The starting design is a 120-residue nanobody that sits against a helical face of an HMA domain-containing protein from Aequorivita, holding it with all three CDR loops. All structures and binding effects described here are computed, and none is an experimental finding.

Target sequence: MFELTTLDLNQTTTLNQQVLVFGSNIDTQLKETVVKVLLQDLPGVTDISVDRDNWERILRLECNPEVPSDLVVAKVRSIGFKCYELVG

Starting nanobody sequence: QVQLQESGGGSVQAGGSLRLSCVASGSISRMLLVDWYRQAPGKQRELVAGILFNGKTYYGDFVKGRFTISRDNAKNTVYLQMDSLKPEDTAVYYCAALVSRGGEVQGVYWGHGTQVTVSS

The predicted pose of the binder on its target:
């Protein structure tokens, strides 16, 4: 059994959170763990979740508006995952 | 094809030490995450330790500082140093790995296991 502790980062700046949403191939718990660890190092990320039941394996970030979606895509791809932004 | 092979198991007296190795082969670009699990007869498999691509580690609660996981990326090898062994550490130890090949993430691979026996 693998136990994860969610990192809870308190922000000291004025809140204007955005939500970034990406399609991915994160379809197992181990893949989710790896991607969460990768992205928790990005400044301004406050929440990371994956909906592995969704056919697009939705990766969802809550973060500062300053976090570029292209940066997230590049980092996730850099370790071998598929990632593309889902824009409305 | 990716294969994982454990080694370093054996018999030791209580209080002794063993070092397990998990070697990954088969055109691997990167080991993204490697876990050690153990399973004793009649018990469920349980997490012993894990190590991620960035060097971060985590351990099962029962380890209590007695085991240390480490990796050698050049050899695609992960080690589990087990110190202060107790009879209750007797189990088959397995490694499992999430790897990438050709820059693309793959599924999880499992080794065949190595027996650790600790005599009182």
């Amino acid at each position: 059994m693998f136990e994860l502790t969610t990192l809870d980062l308190n922000q000291t700046t004025t809140l204007n959170q955005q939500v970034l949403v990406f399609g991915s191939n994160i379809d197992t718990q181990l893949k989710e763990t790896v991607v969460k660890v990768l992205l928790q190092d990005l400044p301004g990320v406050t929440d990371i979740s994956v909906d592995r039941d969704n056919w697009e394996r939705i990766l969802r970030l809550e973060c500062n508006p300053e976090v570029p979606s292209d940066l997230v895509v590049a980092k996730v791809r850099s370790i071998g995952f598929k990632c593309y932004e889902l824009v409305g | 094809q990716v294969q994982l092979q454990e080694s370093g198991g054996g018999s030791v007296q209580a209080g002794g030490s063993l070092r397990l190795s998990c070697v990954a082969s088969g055109s691997i670009s990167r080991m993204l995450l490697v876990d050690w699990y153990r399973q004793a007869p009649g018990k469920q498999r349980e997490l012993v330790a894990g190590i991620l691509f960035n060097g971060k580690t985590y351990y099962g609660d029962f380890v209590k500082g007695r085991f240390t996981i480490s990796r050698d990326n050049a050899k695609n090898t992960v080690y589990l140093q087990m110190d202060s062994l107790k009879p209750e550490d007797t189990a088959v130890y397995y490694c499992a790995a999430l790897v990438s090949r050709g820059g693309e993430v793959q599924g999880v691979y499992w080794g065949h296991g190595t027996q650790v026996t600790v005599s009182s």

Numbering runs sequentially along each chain, not by an antibody scheme. In CDR1, L32 rests on target V34, and L33 on target L30, T33 and V34. In CDR2, L52 and F53 cover target V34, V37 and L38, while K56 forms a salt bridge with target D41. In CDR3, L98 meets target L30 and K31, V108 meets target L30, and V105 lies against target K31, G80 and F81, with a backbone hydrogen bond to that glycine. Every change below is made in the nanobody.

The first variant changes Y to R at position 58 and V to D at position 108. Y58 has no lasting target contact, and V108 touches target L30. The variant is predicted to bind far more avidly than the starting design, and both changes are kept. R58 reaches target T33, while D108 stays against target L30 and adds packing and a hydrogen bond with target T28. L32 and F53 lose target V34 and L38, respectively. The new hydrogen bond plausibly helps, although the two changes are not separated.

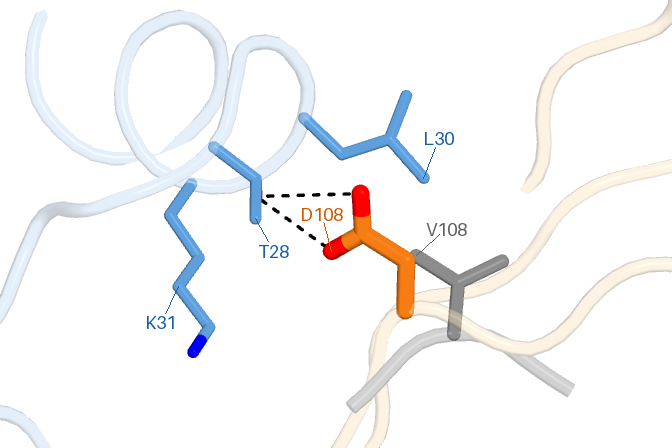
V to D at position 108, with the old side chain in gray, the new one in orange and target T28, L30 and K31 in blue. Dashes in these pictures mark polar contacts in a single prediction; some don't hold up in repeat predictions, and the text doesn't count them.

Next come L to F at position 52, which lies on target V34 and V37, and R to Y at position 101, which has no steady contact. The pair is a predicted improvement and is carried forward. F52 extends to target T33, and L32 and F53 regain their lost contacts. Y101 stays off the target. The ring may cover the helix more fully, but the gain cannot be assigned to either change.

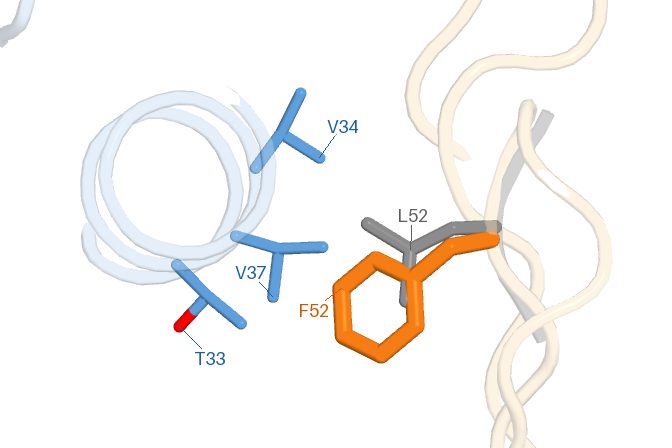
L to F at position 52, with target T33, V34 and V37.

Another variant changes F to L at position 53 and L to F at position 98. F53 covers target V34 and L38, and L98 sits among target L30, K31 and V34. The modelled interaction suffers badly, and the variant is dropped. No reliable bound arrangement emerges, so losing one ring cannot be distinguished from adding the other.

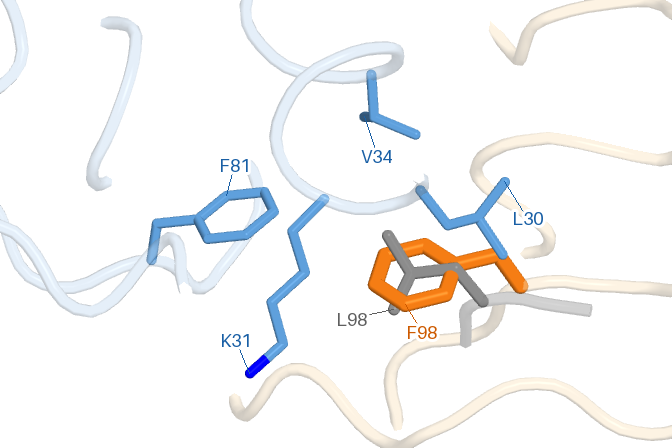
L to F at position 98, with target L30, K31, V34 and F81.

Changing only L to I at position 98 alters the same contact with target L30, K31 and V34. This variant is expected to bind more avidly and becomes the best design so far. I98 keeps those partners, the G107 backbone gains a hydrogen bond to target K31, and F53 reaches target V37, while L33 leaves target T33. Isoleucine branches closer to the backbone, which may seat CDR3 better.

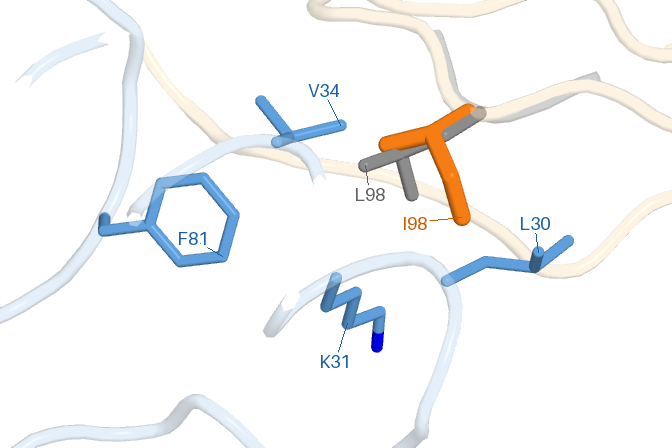
L to I at position 98, with target L30, K31, V34 and F81.

The change of V to T at position 34 concerns a nanobody residue with no steady target contact. It is predicted to be a wash and is not kept. The threonine also stays clear of the target, and its similar shape probably disturbs little.

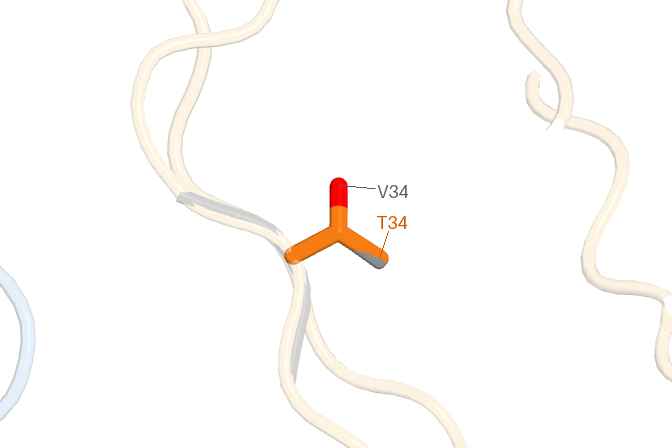
V to T at nanobody position 34, with no target residue near enough to draw.

In CDR2, F to L at position 52 is combined with F to I at position 53. F52 now rests on target T33 and V37, and F53 on target V34, V37 and L38. The computed interaction suffers, and neither change is retained. L52 touches target V34 and V37, but I53 makes no lasting contact, and L32 loses target V34. Isoleucine may be too short to span the ring's hydrophobic patch.

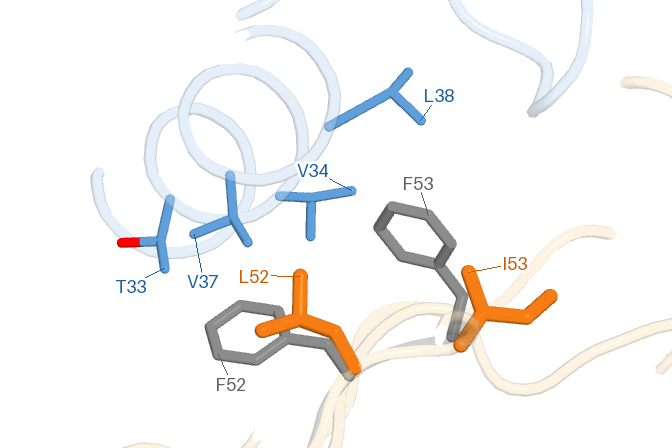
F to L at position 52 and F to I at position 53, with target T33, V34, V37 and L38.

The next variant changes F to D at position 53, on that same patch, and G to T at position 107, whose backbone bonds to target K31. It is predicted to bind less avidly than the best design so far and is set aside. D53 loses the patch, and T107 only grazes target K31. A carboxylate is a poor match for valine and leucine, though either change could be responsible.

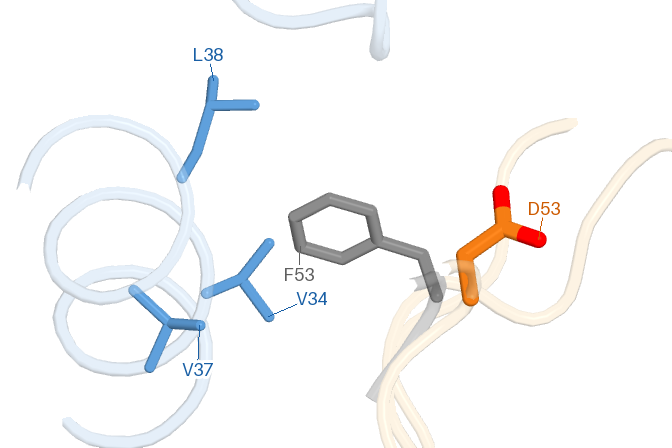
F to D at position 53, with target V34, V37 and L38.

Here F to L at position 52 accompanies I to M at position 98. F52 touches target T33 and V37, and I98 touches target L30, K31 and V34. The combination is a large predicted setback and is discarded. L52 holds only target V37. M98 keeps the isoleucine's partners, but the G107 hydrogen bond disappears, and F53 trades target V37 for I79. A flexible methionine may brace the loop less well.

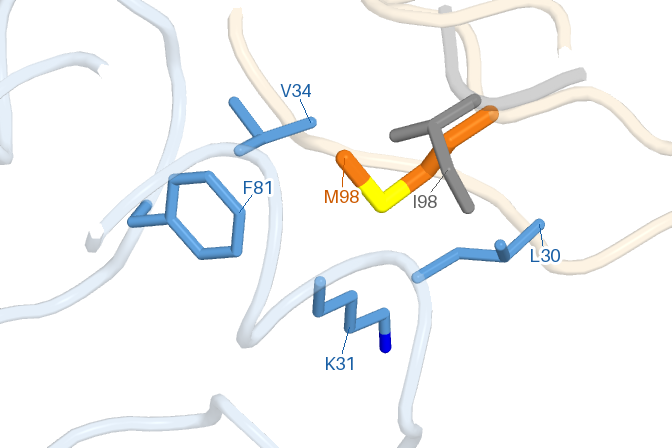
I to M at position 98, with target L30, K31, V34 and F81.

A single change, G to I at position 107, replaces the glycine that bonds to target K31. The modelled interaction suffers greatly, so glycine stays. I107 merely brushes that lysine, and V105 loses both its packing and its backbone bond with target G80. New contacts, including a hydrogen bond from Q106 to target N25, evidently do not compensate. The loop probably needs glycine's small size or backbone freedom here.

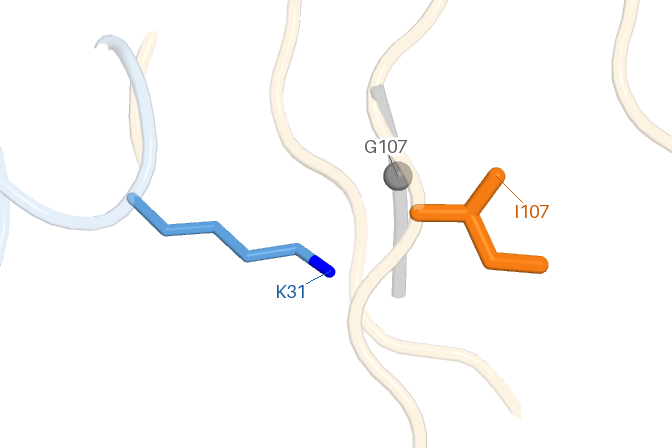
G to I at position 107, with target K31.

Then F to I at position 53 is paired with V to S at position 105. F53 covers target V34, V37 and L38, while V105 bonds to target G80 and rests on it and target F81. The variant is expected to bind far less avidly and is dropped. Its placement on the target is uncertain, perhaps because two hydrophobic anchors are reduced together.

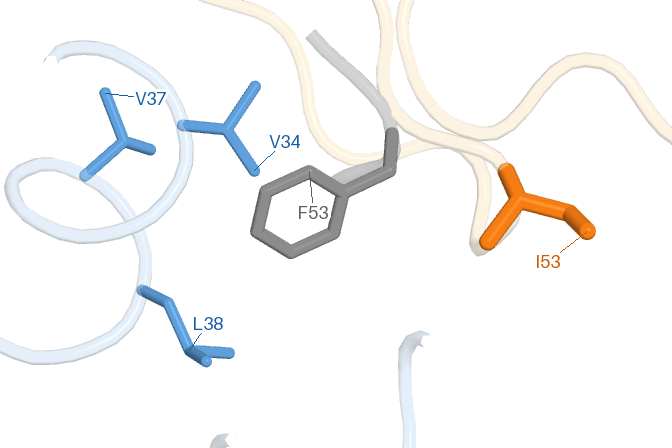
F to I at position 53, with target V34, V37 and L38.

In CDR3, E to T at position 104 comes with D to G at position 108. E104 skims target G80, while D108 bonds to target T28 and lies against it and target L30. This is a predicted setback and is not adopted. T104 remains marginal, G108 makes no steady contact, and both I98 and G107 lose target K31. Removing the aspartate may loosen this end of the loop, although the position 104 change could contribute.

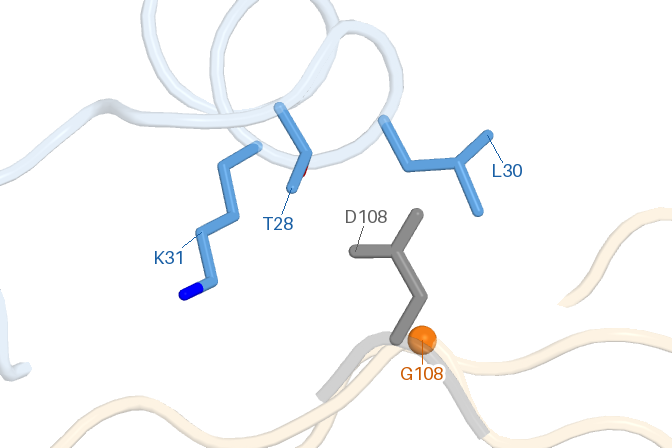
D to G at position 108, with target T28, L30 and K31.

Made alone, F to L at position 52 removes the ring from target T33 and V37. The computed interaction is essentially unaffected, and F52 stays. L52 touches target V34 and V37, and L33 and Y37 pick up target T33 and L30, respectively, while the K56 salt bridge is lost. Either hydrophobic residue therefore seems adequate. This points to the changes at positions 53 and 98 as the likelier causes of the earlier setbacks involving L52.

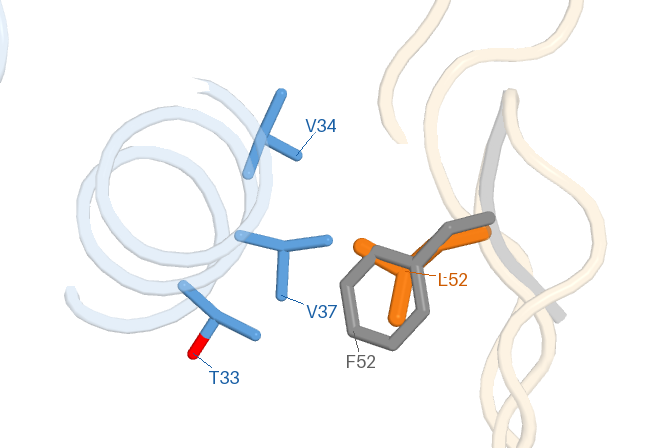
F to L at position 52, with target T33, V34 and V37.

Another variant changes R to N at position 58 and V to M at position 105. R58 now only grazes target L30 and T33, whereas V105 holds target G80 and F81. It is predicted to bind far less avidly and is discarded. N58 makes no lasting contact, and M105 scarcely reaches target G80, losing the backbone bond. G107 and D108 also lose contacts, suggesting that the longer side chain displaces CDR3, though its effect is not isolated.

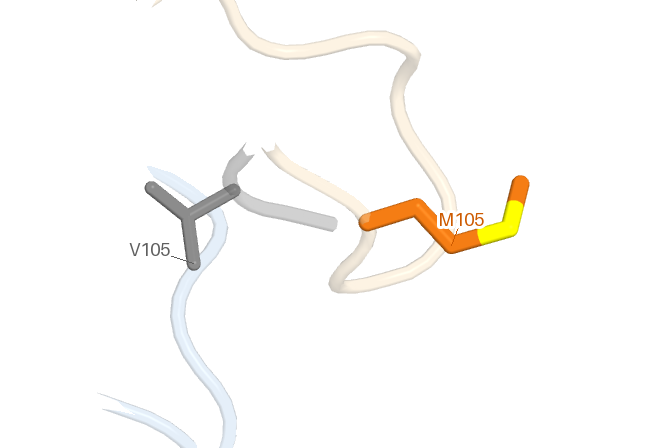
V to M at position 105, with the old binder laid onto the new pose and no target residue near enough to draw.

In CDR1, L to F at position 32 enlarges a residue resting on target V34. The change is a large predicted setback, and leucine stays. F32 keeps target V34 and adds target I79, so the contacts do not explain the loss. The ring may simply fit the space poorly.

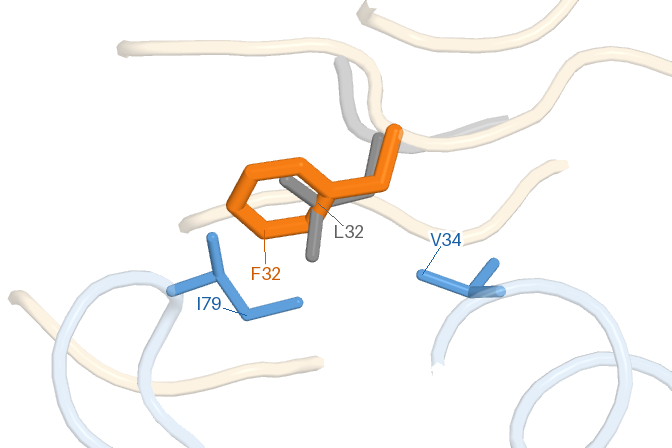
L to F at position 32, with target V34 and I79.

Changing G to K at position 103 adds a side chain where the loop just skims target G80. The modelled interaction is about the same, and the change is not kept. K103 is equally peripheral and probably points into solvent.

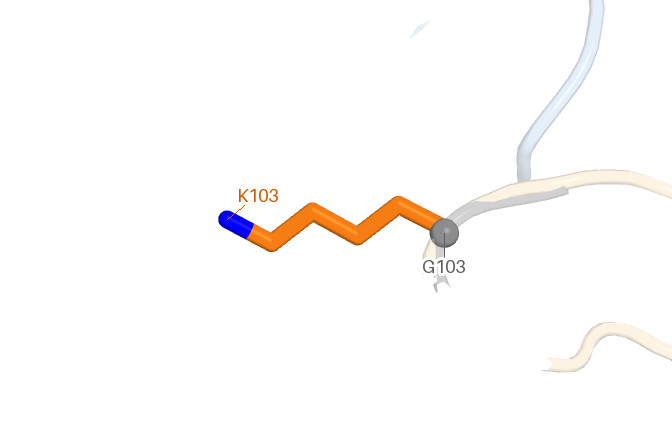
G to K at position 103, with no target residue near enough to draw.

The next variant changes I to K at position 98, among target L30, K31 and V34, and G to L at position 103, at the fringe of target G80. It is expected to bind far less avidly and is dropped. No dependable pose is found. Since position 103 tolerates a long side chain, the likelier cause is a positive charge placed among hydrophobic groups and beside target K31.

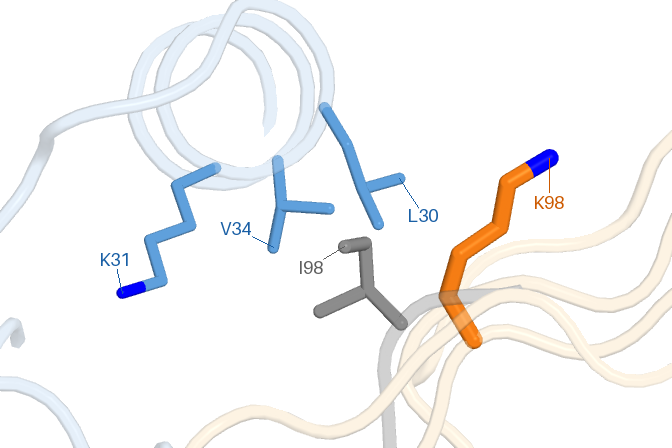
I to K at position 98, with target L30, K31 and V34.

The change of R to D at position 58 reverses a charge in faint contact with target L30 and T33. It is a predicted wash, and arginine stays. D58 has no steady contact. The arginine thus appears dispensable, which suggests that D108 supplied more of the first variant's gain.

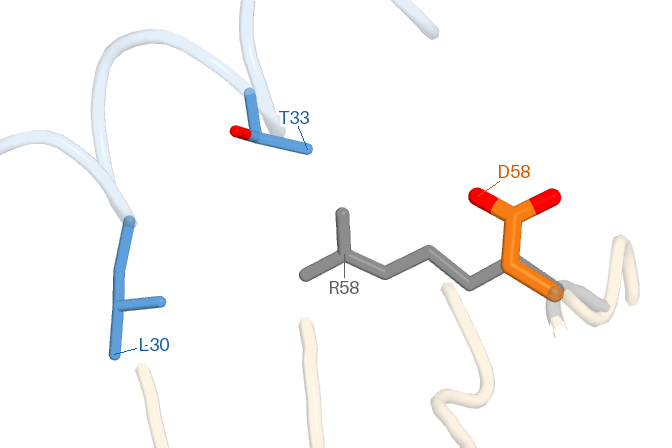
R to D at position 58, with target L30 and T33.

Two conservative changes follow, E to D at position 104, which skims target G80, and D to N at position 108, which touches target T28 and L30. The computed interaction suffers, and neither is retained. The contacts, including the hydrogen bond to target T28, persist and do not explain the decline. A negative charge near target K31 may matter, but the position 104 change cannot be excluded.

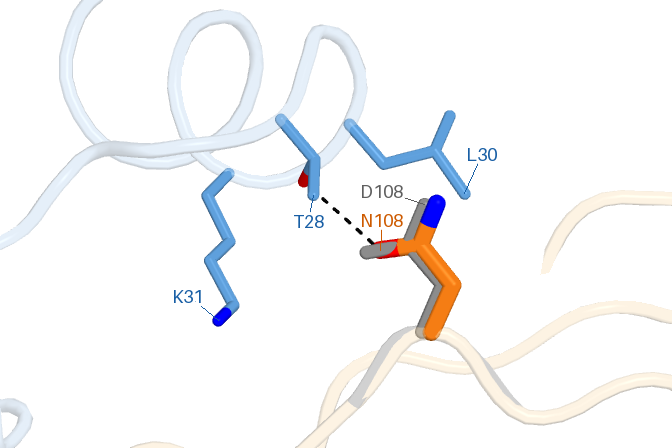
D to N at position 108, with target T28, L30 and K31.

In CDR1, R to P at position 30 is combined with L to M at position 32. R30 brushes target I79, and L32 rests on target V34. The variant is predicted to bind less avidly and is set aside. P30 makes no lasting contact, while M32 touches target V34 and I79, as phenylalanine did. The longer side chain may fit poorly, or proline may constrain the loop.

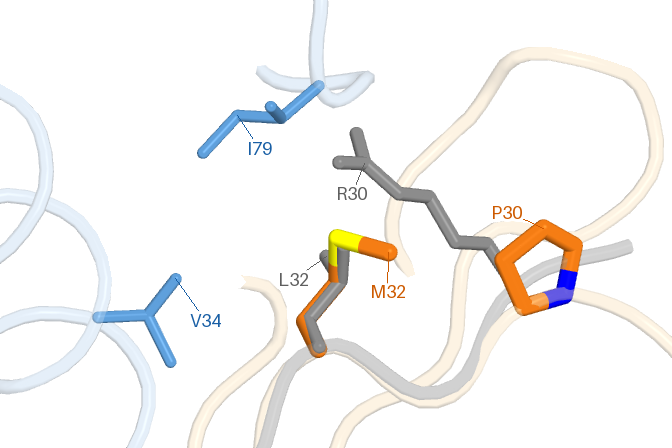
R to P at position 30 and L to M at position 32, with target V34 and I79.

The best design overall carries F52, R58, I98, Y101 and D108. It has a confidently modelled interface and is predicted to bind far better than the starting design.

Final nanobody sequence: QVQLQESGGGSVQAGGSLRLSCVASGSISRMLLVDWYRQAPGKQRELVAGIFFNGKTRYGDFVKGRFTISRDNAKNTVYLQMDSLKPEDTAVYYCAAIVSYGGEVQGDYWGHGTQVTVSS

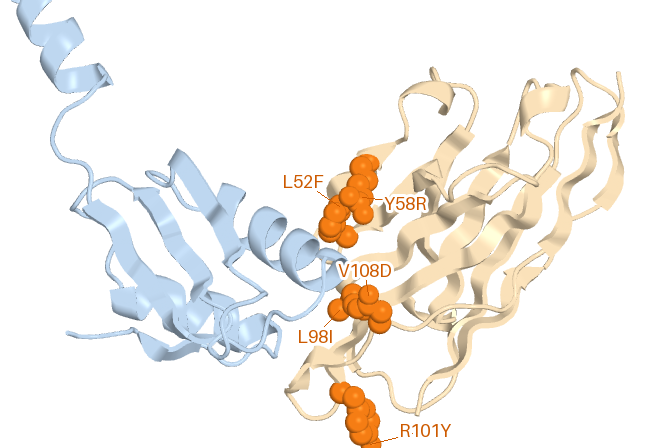
The final complex, with the target in pale blue, the nanobody in pale orange and the side chains that differ from the start as orange spheres.

For this target, the predictions favor closely fitted hydrophobic side chains along the helical face from target L30 to L38. These are leucines at nanobody positions 32 and 33, phenylalanine or leucine at 52, phenylalanine at 53 and isoleucine at 98. In CDR3, they favor a compact V105 against target G80 and F81, glycine at 107 for the backbone bond to target K31, and aspartate at 108 beside target T28. K56 pairs with target D41, although one variant loses that bridge at little predicted cost. Nanobody positions 34, 58 and 103 tolerate the single changes tried.

The predictions most directly disfavor added bulk at positions 32 and 107. From paired changes, and so less certainly, they also disfavor a smaller or charged residue at 53, methionine, phenylalanine or lysine at 98, serine or methionine at 105, and loss of the aspartate at 108. Extra contact with target I79 brings no predicted benefit in any variant that makes it.